Substitutions in a minibinder against a Streptosporangiales NAD(P)-dependent oxidoreductase

The binder covered a largely hydrophobic surface of an NAD(P)-dependent oxidoreductase from Streptosporangiales, formed by a β-strand near the start of the chain and the helices and loops around it.

Target sequence: MAEAGVRRIVAVSAATVTVAGDGPGTRFLVKPLLRRVLRHPRADSIAMERHLESTDLDWTVLRPPMLTNGPRTGRYRTARGENVRGGLSVSRADLADAALRVLTEDYGHHDAVGVAR

Starting 64-residue binder: QIDYSKGDYSLIIFAQQGNYVLPGYEDYPYLIFVYDKNYLKEPLEIIKIKTFEEFKKELDKIIN

Here is the predicted structure of the unmutated complex.
Amino acid sequence: MAEAGVRRIVAVSAATVTVAGDGPGTRFLVKPLLRRVLRHPRADSIAMERHLESTDLDWTVLRPPMLTNGPRTGRYRTARGENVRGGLSVSRADLADAALRVLTEDYGHHDAVGVAR
Amino acid sequence: QIDYSKGDYSLIIFAQQGNYVLPGYEDYPYLIFVYDKNYLKEPLEIIKIKTFEEFKKELDKIIN
């Protein structure tokens, strides 16, 4: 066990990596179109997630939908193992808040967590 | 350069930097923010990365 050094990782991926938690319209209509348009960013996210999963590090993956330039509100939803149902966006400031909250509240160990307003 | 074998650190990693977030980072598909575990108000280091292969190398330097 690594007791010193890098012990905790939060990685920001994307909701397009999975359909888990999506409602039917998102899963079967919207998401396929977004995956086609965003295939390169999605591939980068998948590669990063796969690499982290191959390590023994204590990682959590956050999967936000579309990012906006809205304020830090502290008001957003999370969903373990799946995307937030009906979650279409989250501000970049709230995404940063969510990442720091994973570190301070110490949750989501070896799990993917959807994050959306 | 931070000696990652000494002290406790947390990382926040960003992928898909198309519209991700911080001004001045739009050209870097991967970012690694390195934090002291006990001080999360600002990062100790921000590593800007253009390719997945570079990301693997930089992460490996930190964790090994």

All structures and binding outcomes described here were computed, and none was measured. Initially, the binder's first strand paired with target residues G5 to V12, and its helix lay against target M48 and H51. Each variant was made from the best design so far, called the parent. Residues belong to the binder unless marked as the target's.

Y9L+I13V+Y20F changed two strand residues and a loop residue. Y9 had hydrogen-bonded to the backbone of target G5 and R7, I13 had rested on target I9 and A11, and Y20 on target V12 and L67. Predicted affinity fell. V13 kept its contacts, but L9 lost its hydrogen bonds and F20 retained only target L67, suggesting looser attachment at both ends of the strand.

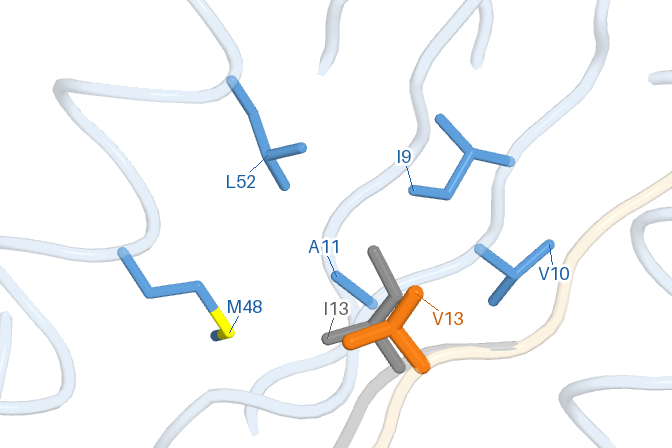
I13V near target I9, A11 and M48, with the old side chain gray, the new one orange and target residues blue. Dashes in these pictures mark polar contacts in a single prediction; the discussion ignores those that don't recur across predictions.

In G7V+L40K, the replaced glycine had bonded to the backbone of target G5, and the leucine had lain against target L103. Computed binding went down, and the binder could not be placed reliably. Valine may have strained the loop, or lysine may have suited the nonpolar patch poorly.

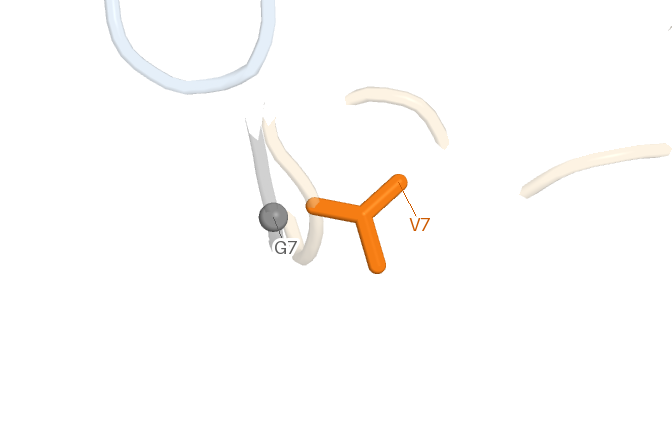
G7V, with no target residue close enough to be drawn.

I13V+F55L reduced the side chains facing target I9 and A11 and target M48, respectively. The variant was predicted to bind more weakly. V13 again held its contacts, whereas L55 only grazed target M48 and A15 lost its hold on target V12 and M48. Thinner packing around the methionine was a plausible cause.

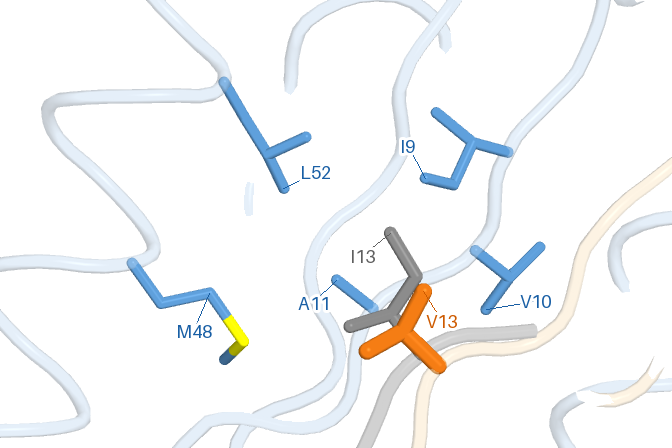
I13V beside target I9, A11, M48 and L52.

Y20L+V34P replaced the tyrosine on target V12 and L67 and a second-strand valine with no lasting target contact. Predicted affinity rose, and this variant became the parent. L20 stayed against target L67, whose backbone gained a hydrogen bond from binder N19. The smaller side chain may have let the loop settle, although an indirect effect of P34 was also possible.

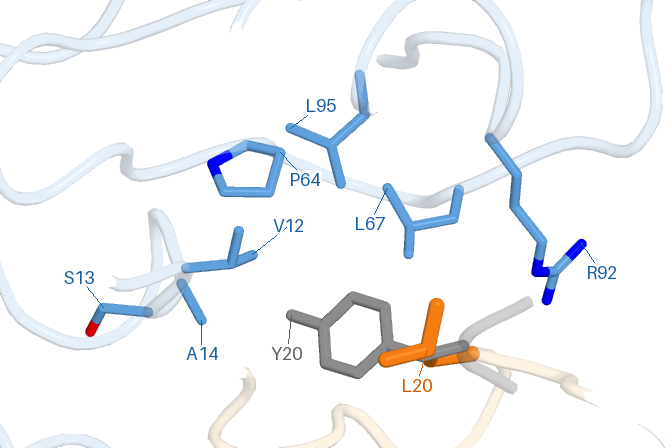
Y20L among target V12, A14, P64 and L67.

I13G+Y30M removed the side chain resting on target I9 and A11 and replaced a tyrosine that, in this parent, bonded to the backbone of target D44. Computed binding dropped sharply, leaving no dependable model of the complex. Glycine offers little packing and favors strands poorly, while methionine lacks the hydroxyl, so either could have contributed.

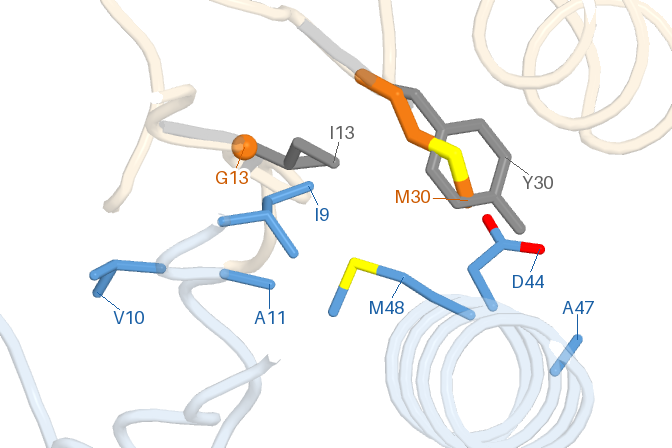
I13G and Y30M with target I9, A11, D44 and M48.

L11V+L20V+F55Q altered residues lying on target V6 and I9, target L67 and target M48, in that order. Predicted affinity declined. V11 kept its strand pairing but left target I9, V20 reached target L67, T68 and R92, and Q55 made no persistent contact. Replacing the ring over the methionine with a polar amide was a likely cost, though it was not tested alone.

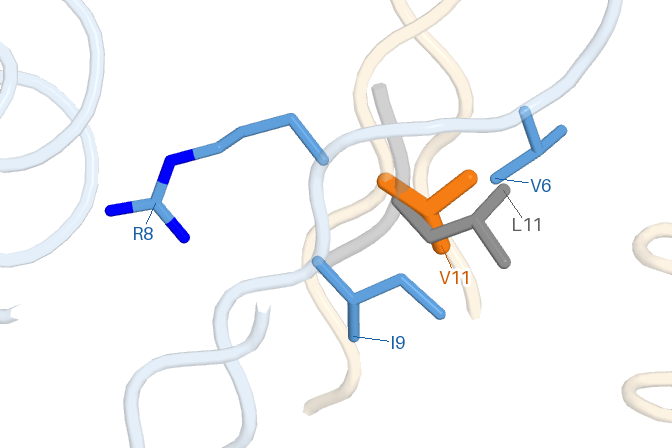
L11V next to target V6, R8 and I9.

F55G+D60E took away the ring on target M48 and lengthened an acid that only brushed target H51. This variant was predicted to bind far more weakly. E60 remained marginal, and G55 no longer engaged the target. Glycine probably both left a hydrophobic gap and destabilized the helix.

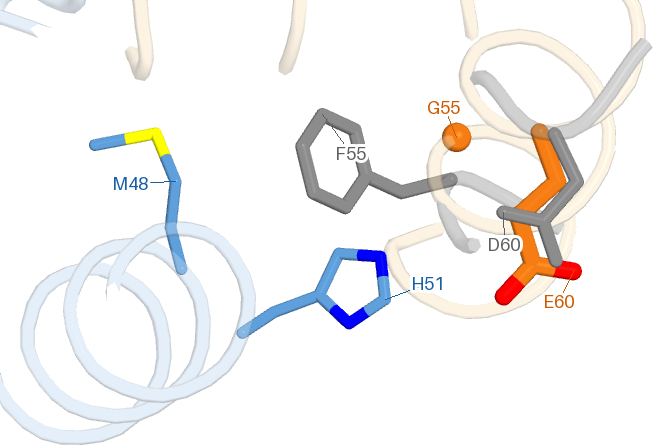
F55G and D60E with target M48 and H51.

S5Y+Y30F changed a serine at the fringe of target A4 and G5 and the tyrosine bonded to target D44. Computed binding decreased. Y5 found no stable partner, while F30 leaned on target D44 without a hydrogen bond. This suggested a role for the hydroxyl, without excluding an effect of Y5.

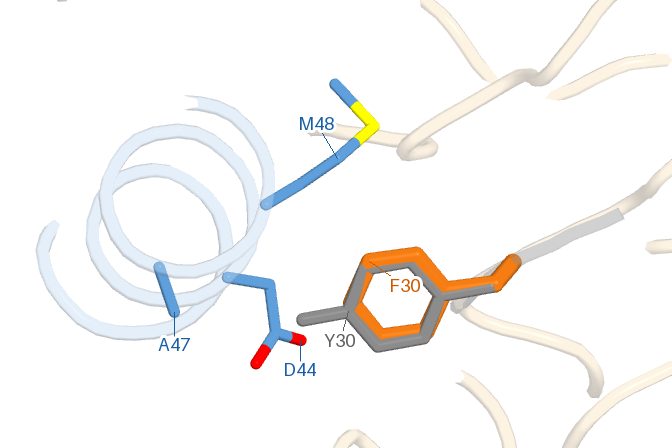
Y30F near target D44, A47 and M48.

L11V+I12M+L40M involved the leucine on target V6 and I9, the isoleucine on target A99, L100 and L103, and another leucine on target L103. Predicted affinity fell steeply. V11 stayed paired and M40 kept its contact, but M12 met target V10 and A99 and missed both leucines. Flexible methionine may have filled this site less well than branched isoleucine.

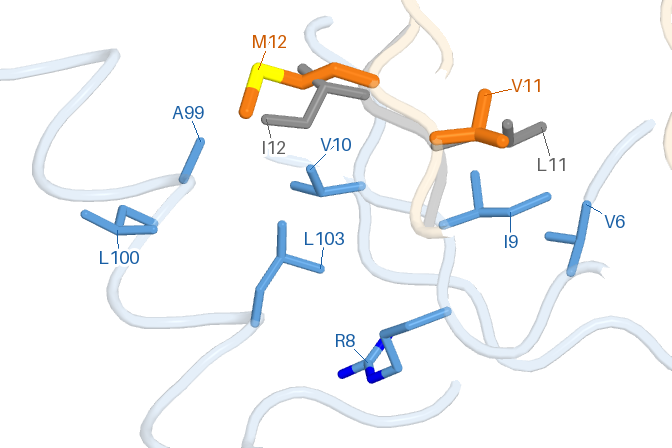
L11V and I12M with target V6, I9, A99, L100 and L103.

K56R+L59Q replaced a lysine lying against target H51 and a leucine loosely adjoining target I9, H51 and L52. Binding was predicted to weaken. Q59 took up contact with the histidine, R56 lost it, and F52 left target A47. A polar group at position 59 may have disturbed the seating of the helix.

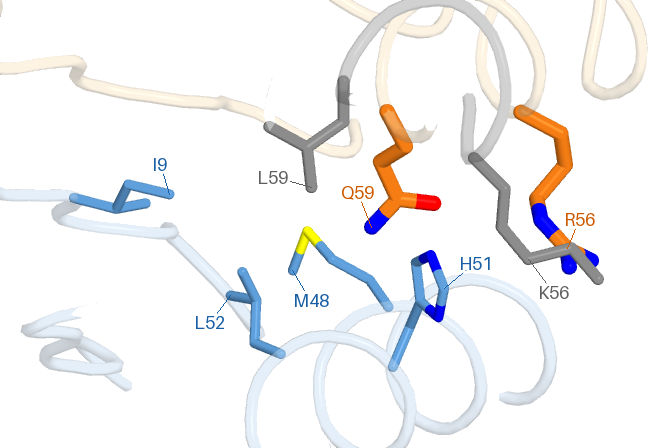
K56R and L59Q with target I9, M48, H51 and L52.

G7H+K56Y put aromatic rings in place of the glycine bonded to target G5 and the lysine on target H51. Computed binding went down markedly, and no credible bound arrangement emerged. Both replacements of G7 had now ended without one, hinting that the loop needed glycine's flexibility.

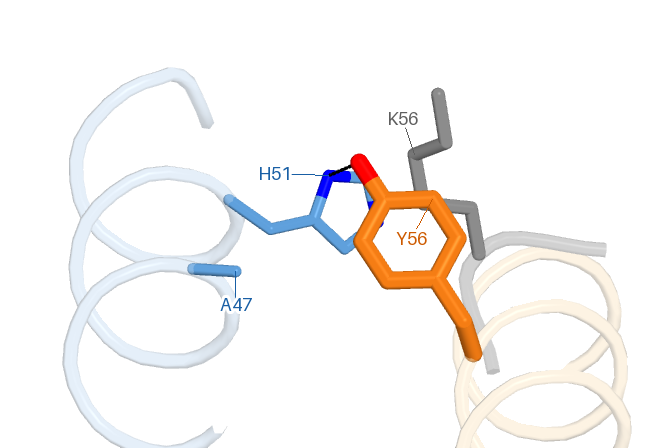
K56Y beside target A47 and H51.

D8S+Y30I+L59P changed an aspartate skirting target G5 and R7, the tyrosine bonded to target D44, and the leucine near target I9, H51 and L52. A large fall in predicted affinity followed, with the binder's position unresolved. Proline may have broken the helix, compounding the loss of the tyrosine hydroxyl.

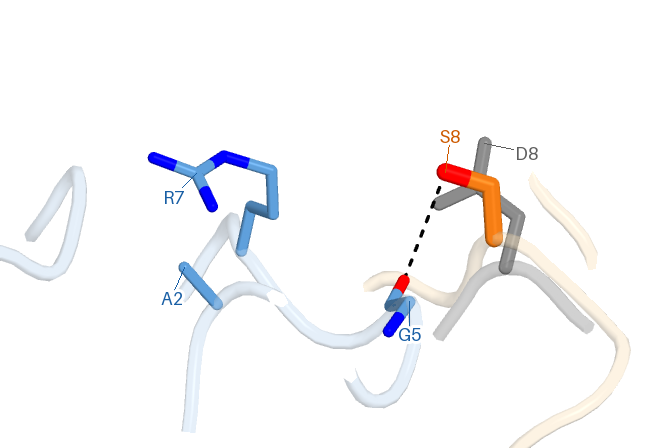
D8S near target A2, G5 and R7.

In K6L+L11Y+F14D, the lysine had lacked a regular target partner, L11 had touched target V6 and I9, and F14 had covered target V12. The variant was predicted to bind much more weakly. The binder shifted, Y11 met target R7 and I9, and neither L6 nor D14 engaged. Crowding by tyrosine and a charge facing a nonpolar surface were both plausible causes.

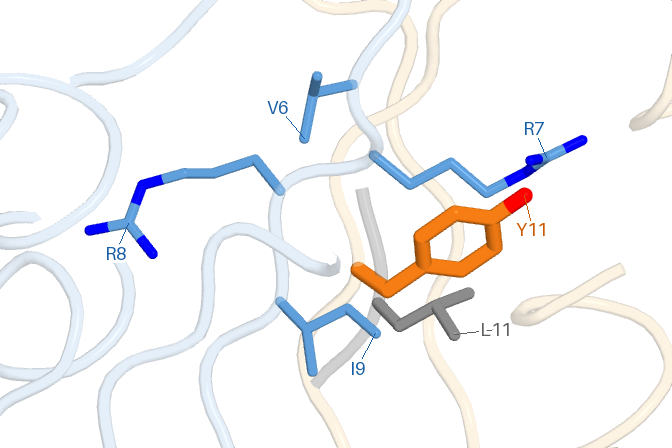
L11Y with target V6, R7, R8 and I9.

L59A+I62E replaced two helix residues that lightly touched the target, the first at I9, H51 and L52 and the second at V6. Computed binding fell greatly, and the complex could not be modelled with confidence. Such light contacts did not explain the loss; these side chains may instead have supported the binder's own core.

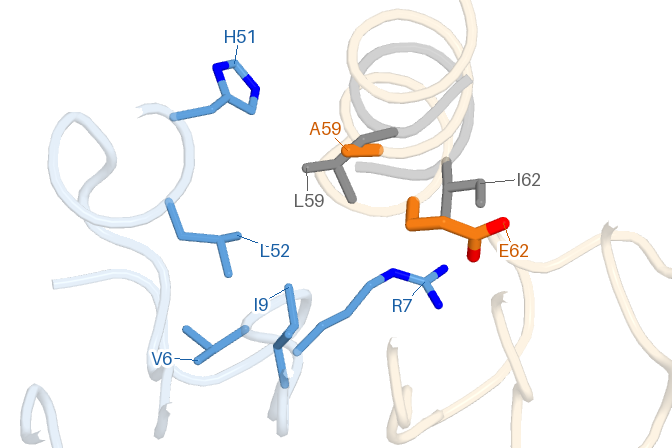
L59A and I62E with target V6, I9, H51 and L52.

I12A+A15P shortened the side chain on target A99, L100 and L103 and replaced an alanine that touched target M48 and paired with target V12. Predicted affinity dropped substantially. A12 only skimmed target V10, and P15 touched target V12 and M48 without the backbone bond. Lost packing and proline's missing amide hydrogen probably both mattered.

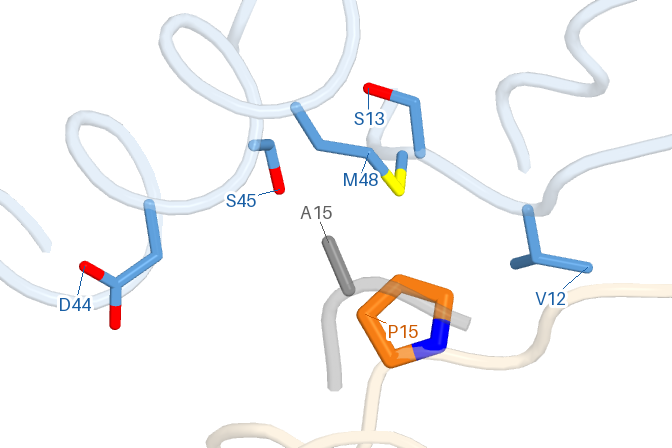
A15P near target V12, S13, S45 and M48.

D8Y+N19F exchanged the aspartate bordering target G5 and R7 and the asparagine that hydrogen-bonded to target L67 and R92. Computed binding went far down, with no trustworthy placement of the binder. Phenylalanine's inability to form the side-chain bond may have contributed, as may the added bulk at position 8.

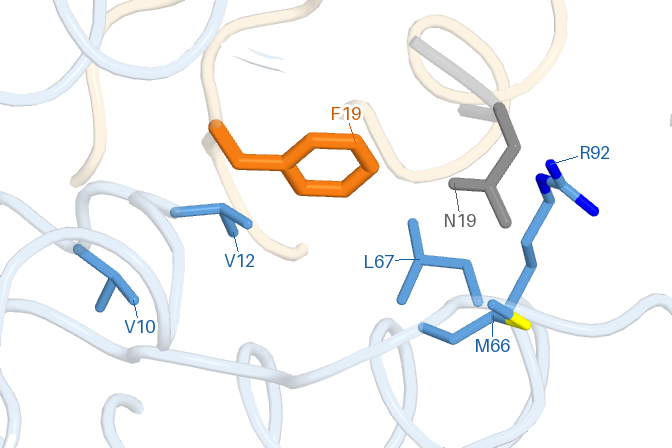
N19F, laid onto the parent's pose, with target V12, M66, L67 and R92.

N19W+P29N+Y30R altered the same asparagine, a proline without steady target contact, and the tyrosine bonded to target D44. Much weaker binding was predicted, and the bound geometry was again uncertain. A large ring may not have fitted at position 19, though the other substitutions could also have been responsible.

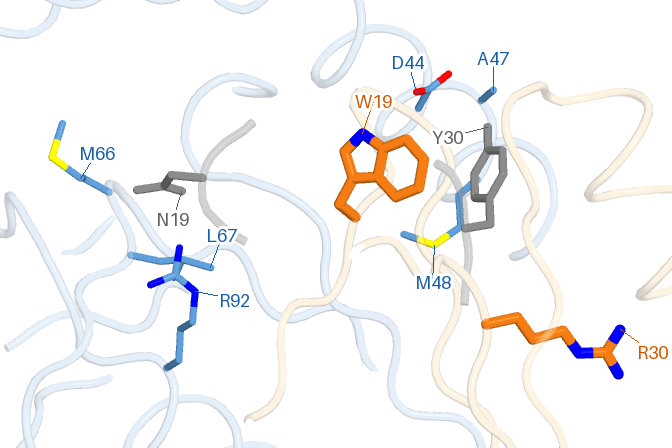
N19W and Y30R, laid onto the parent's pose, with target D44, M48, L67 and R92.

L11A+Q16N+N64Q trimmed the leucine on target V6 and I9 and changed two amides that had no lasting contact in the parent. Predicted affinity rose, making this the new parent. A11 kept only its backbone bonds to target R8 and V10, N16 stayed unengaged, and Q64 grazed target A4. Y4 and I62 gained backbone bonds to target G5 and V6, respectively, although N19 lost its hydrogen bonds. Alanine may have made room for the target's N-terminal segment to settle against the binder, but its effect was not isolated.

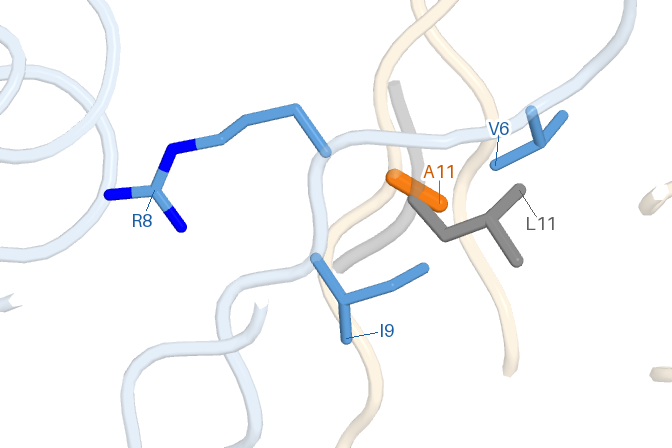
L11A beside target V6, R8 and I9.

Q17G+L20V removed a glutamine that touched target P41 and bonded to target D44, and shortened the leucine on target A14 and L67. The variant was predicted to bind more tightly and was kept. V20 added target P64 to its contacts, while N19 reached target L38 and paired with the backbone of target L67. A more flexible, less bulky loop may have fitted more closely.

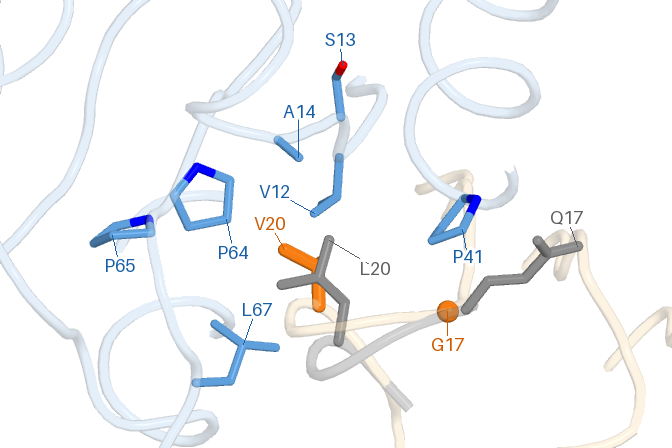
Q17G and L20V with target A14, P41, P64 and L67.

That variant was the best overall. It carried L11A+Q16N+Q17G+Y20V+V34P+N64Q relative to the start, with a confidently modelled interface and far higher predicted affinity.

Final binder: QIDYSKGDYSAIIFANGGNVVLPGYEDYPYLIFPYDKNYLKEPLEIIKIKTFEEFKKELDKIIQ

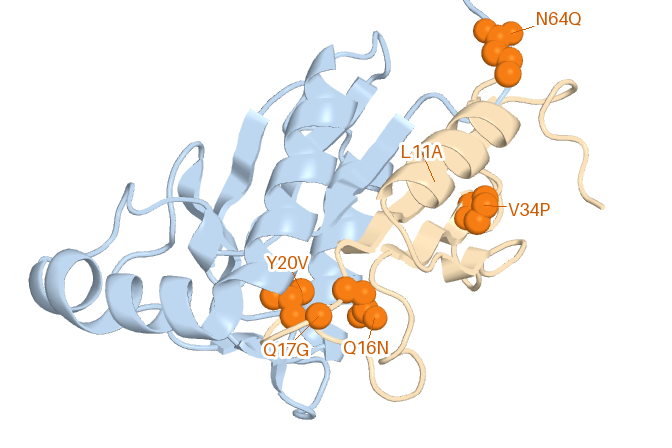
The final complex, with the target pale blue, the binder pale orange and side chains that differ from the start as orange spheres.

The predictions favored a binder whose strand paired with the target backbone from G5 to V12 through binder positions 9, 11, 13 and 15. Hydrophobic side chains flanked this pairing: Y9 on target V6, I12 on target A99 and L103, I13 on target I9 and A11, F14 on target V12 and L95, and F55 on target M48. The better designs also retained G7, N19, the Y30 hydroxyl toward target D44, K56 against target H51, and nonpolar residues at 40, 59 and 62. They had small residues at 11 and 17 and a compact aliphatic one at 20.

The predictions disfavored glycine or proline in the pairing strand or helix, large rings at 11 or 19, and polar or charged groups at the hydrophobic positions. Because every variant combined substitutions, these preferences for individual positions remained inferences.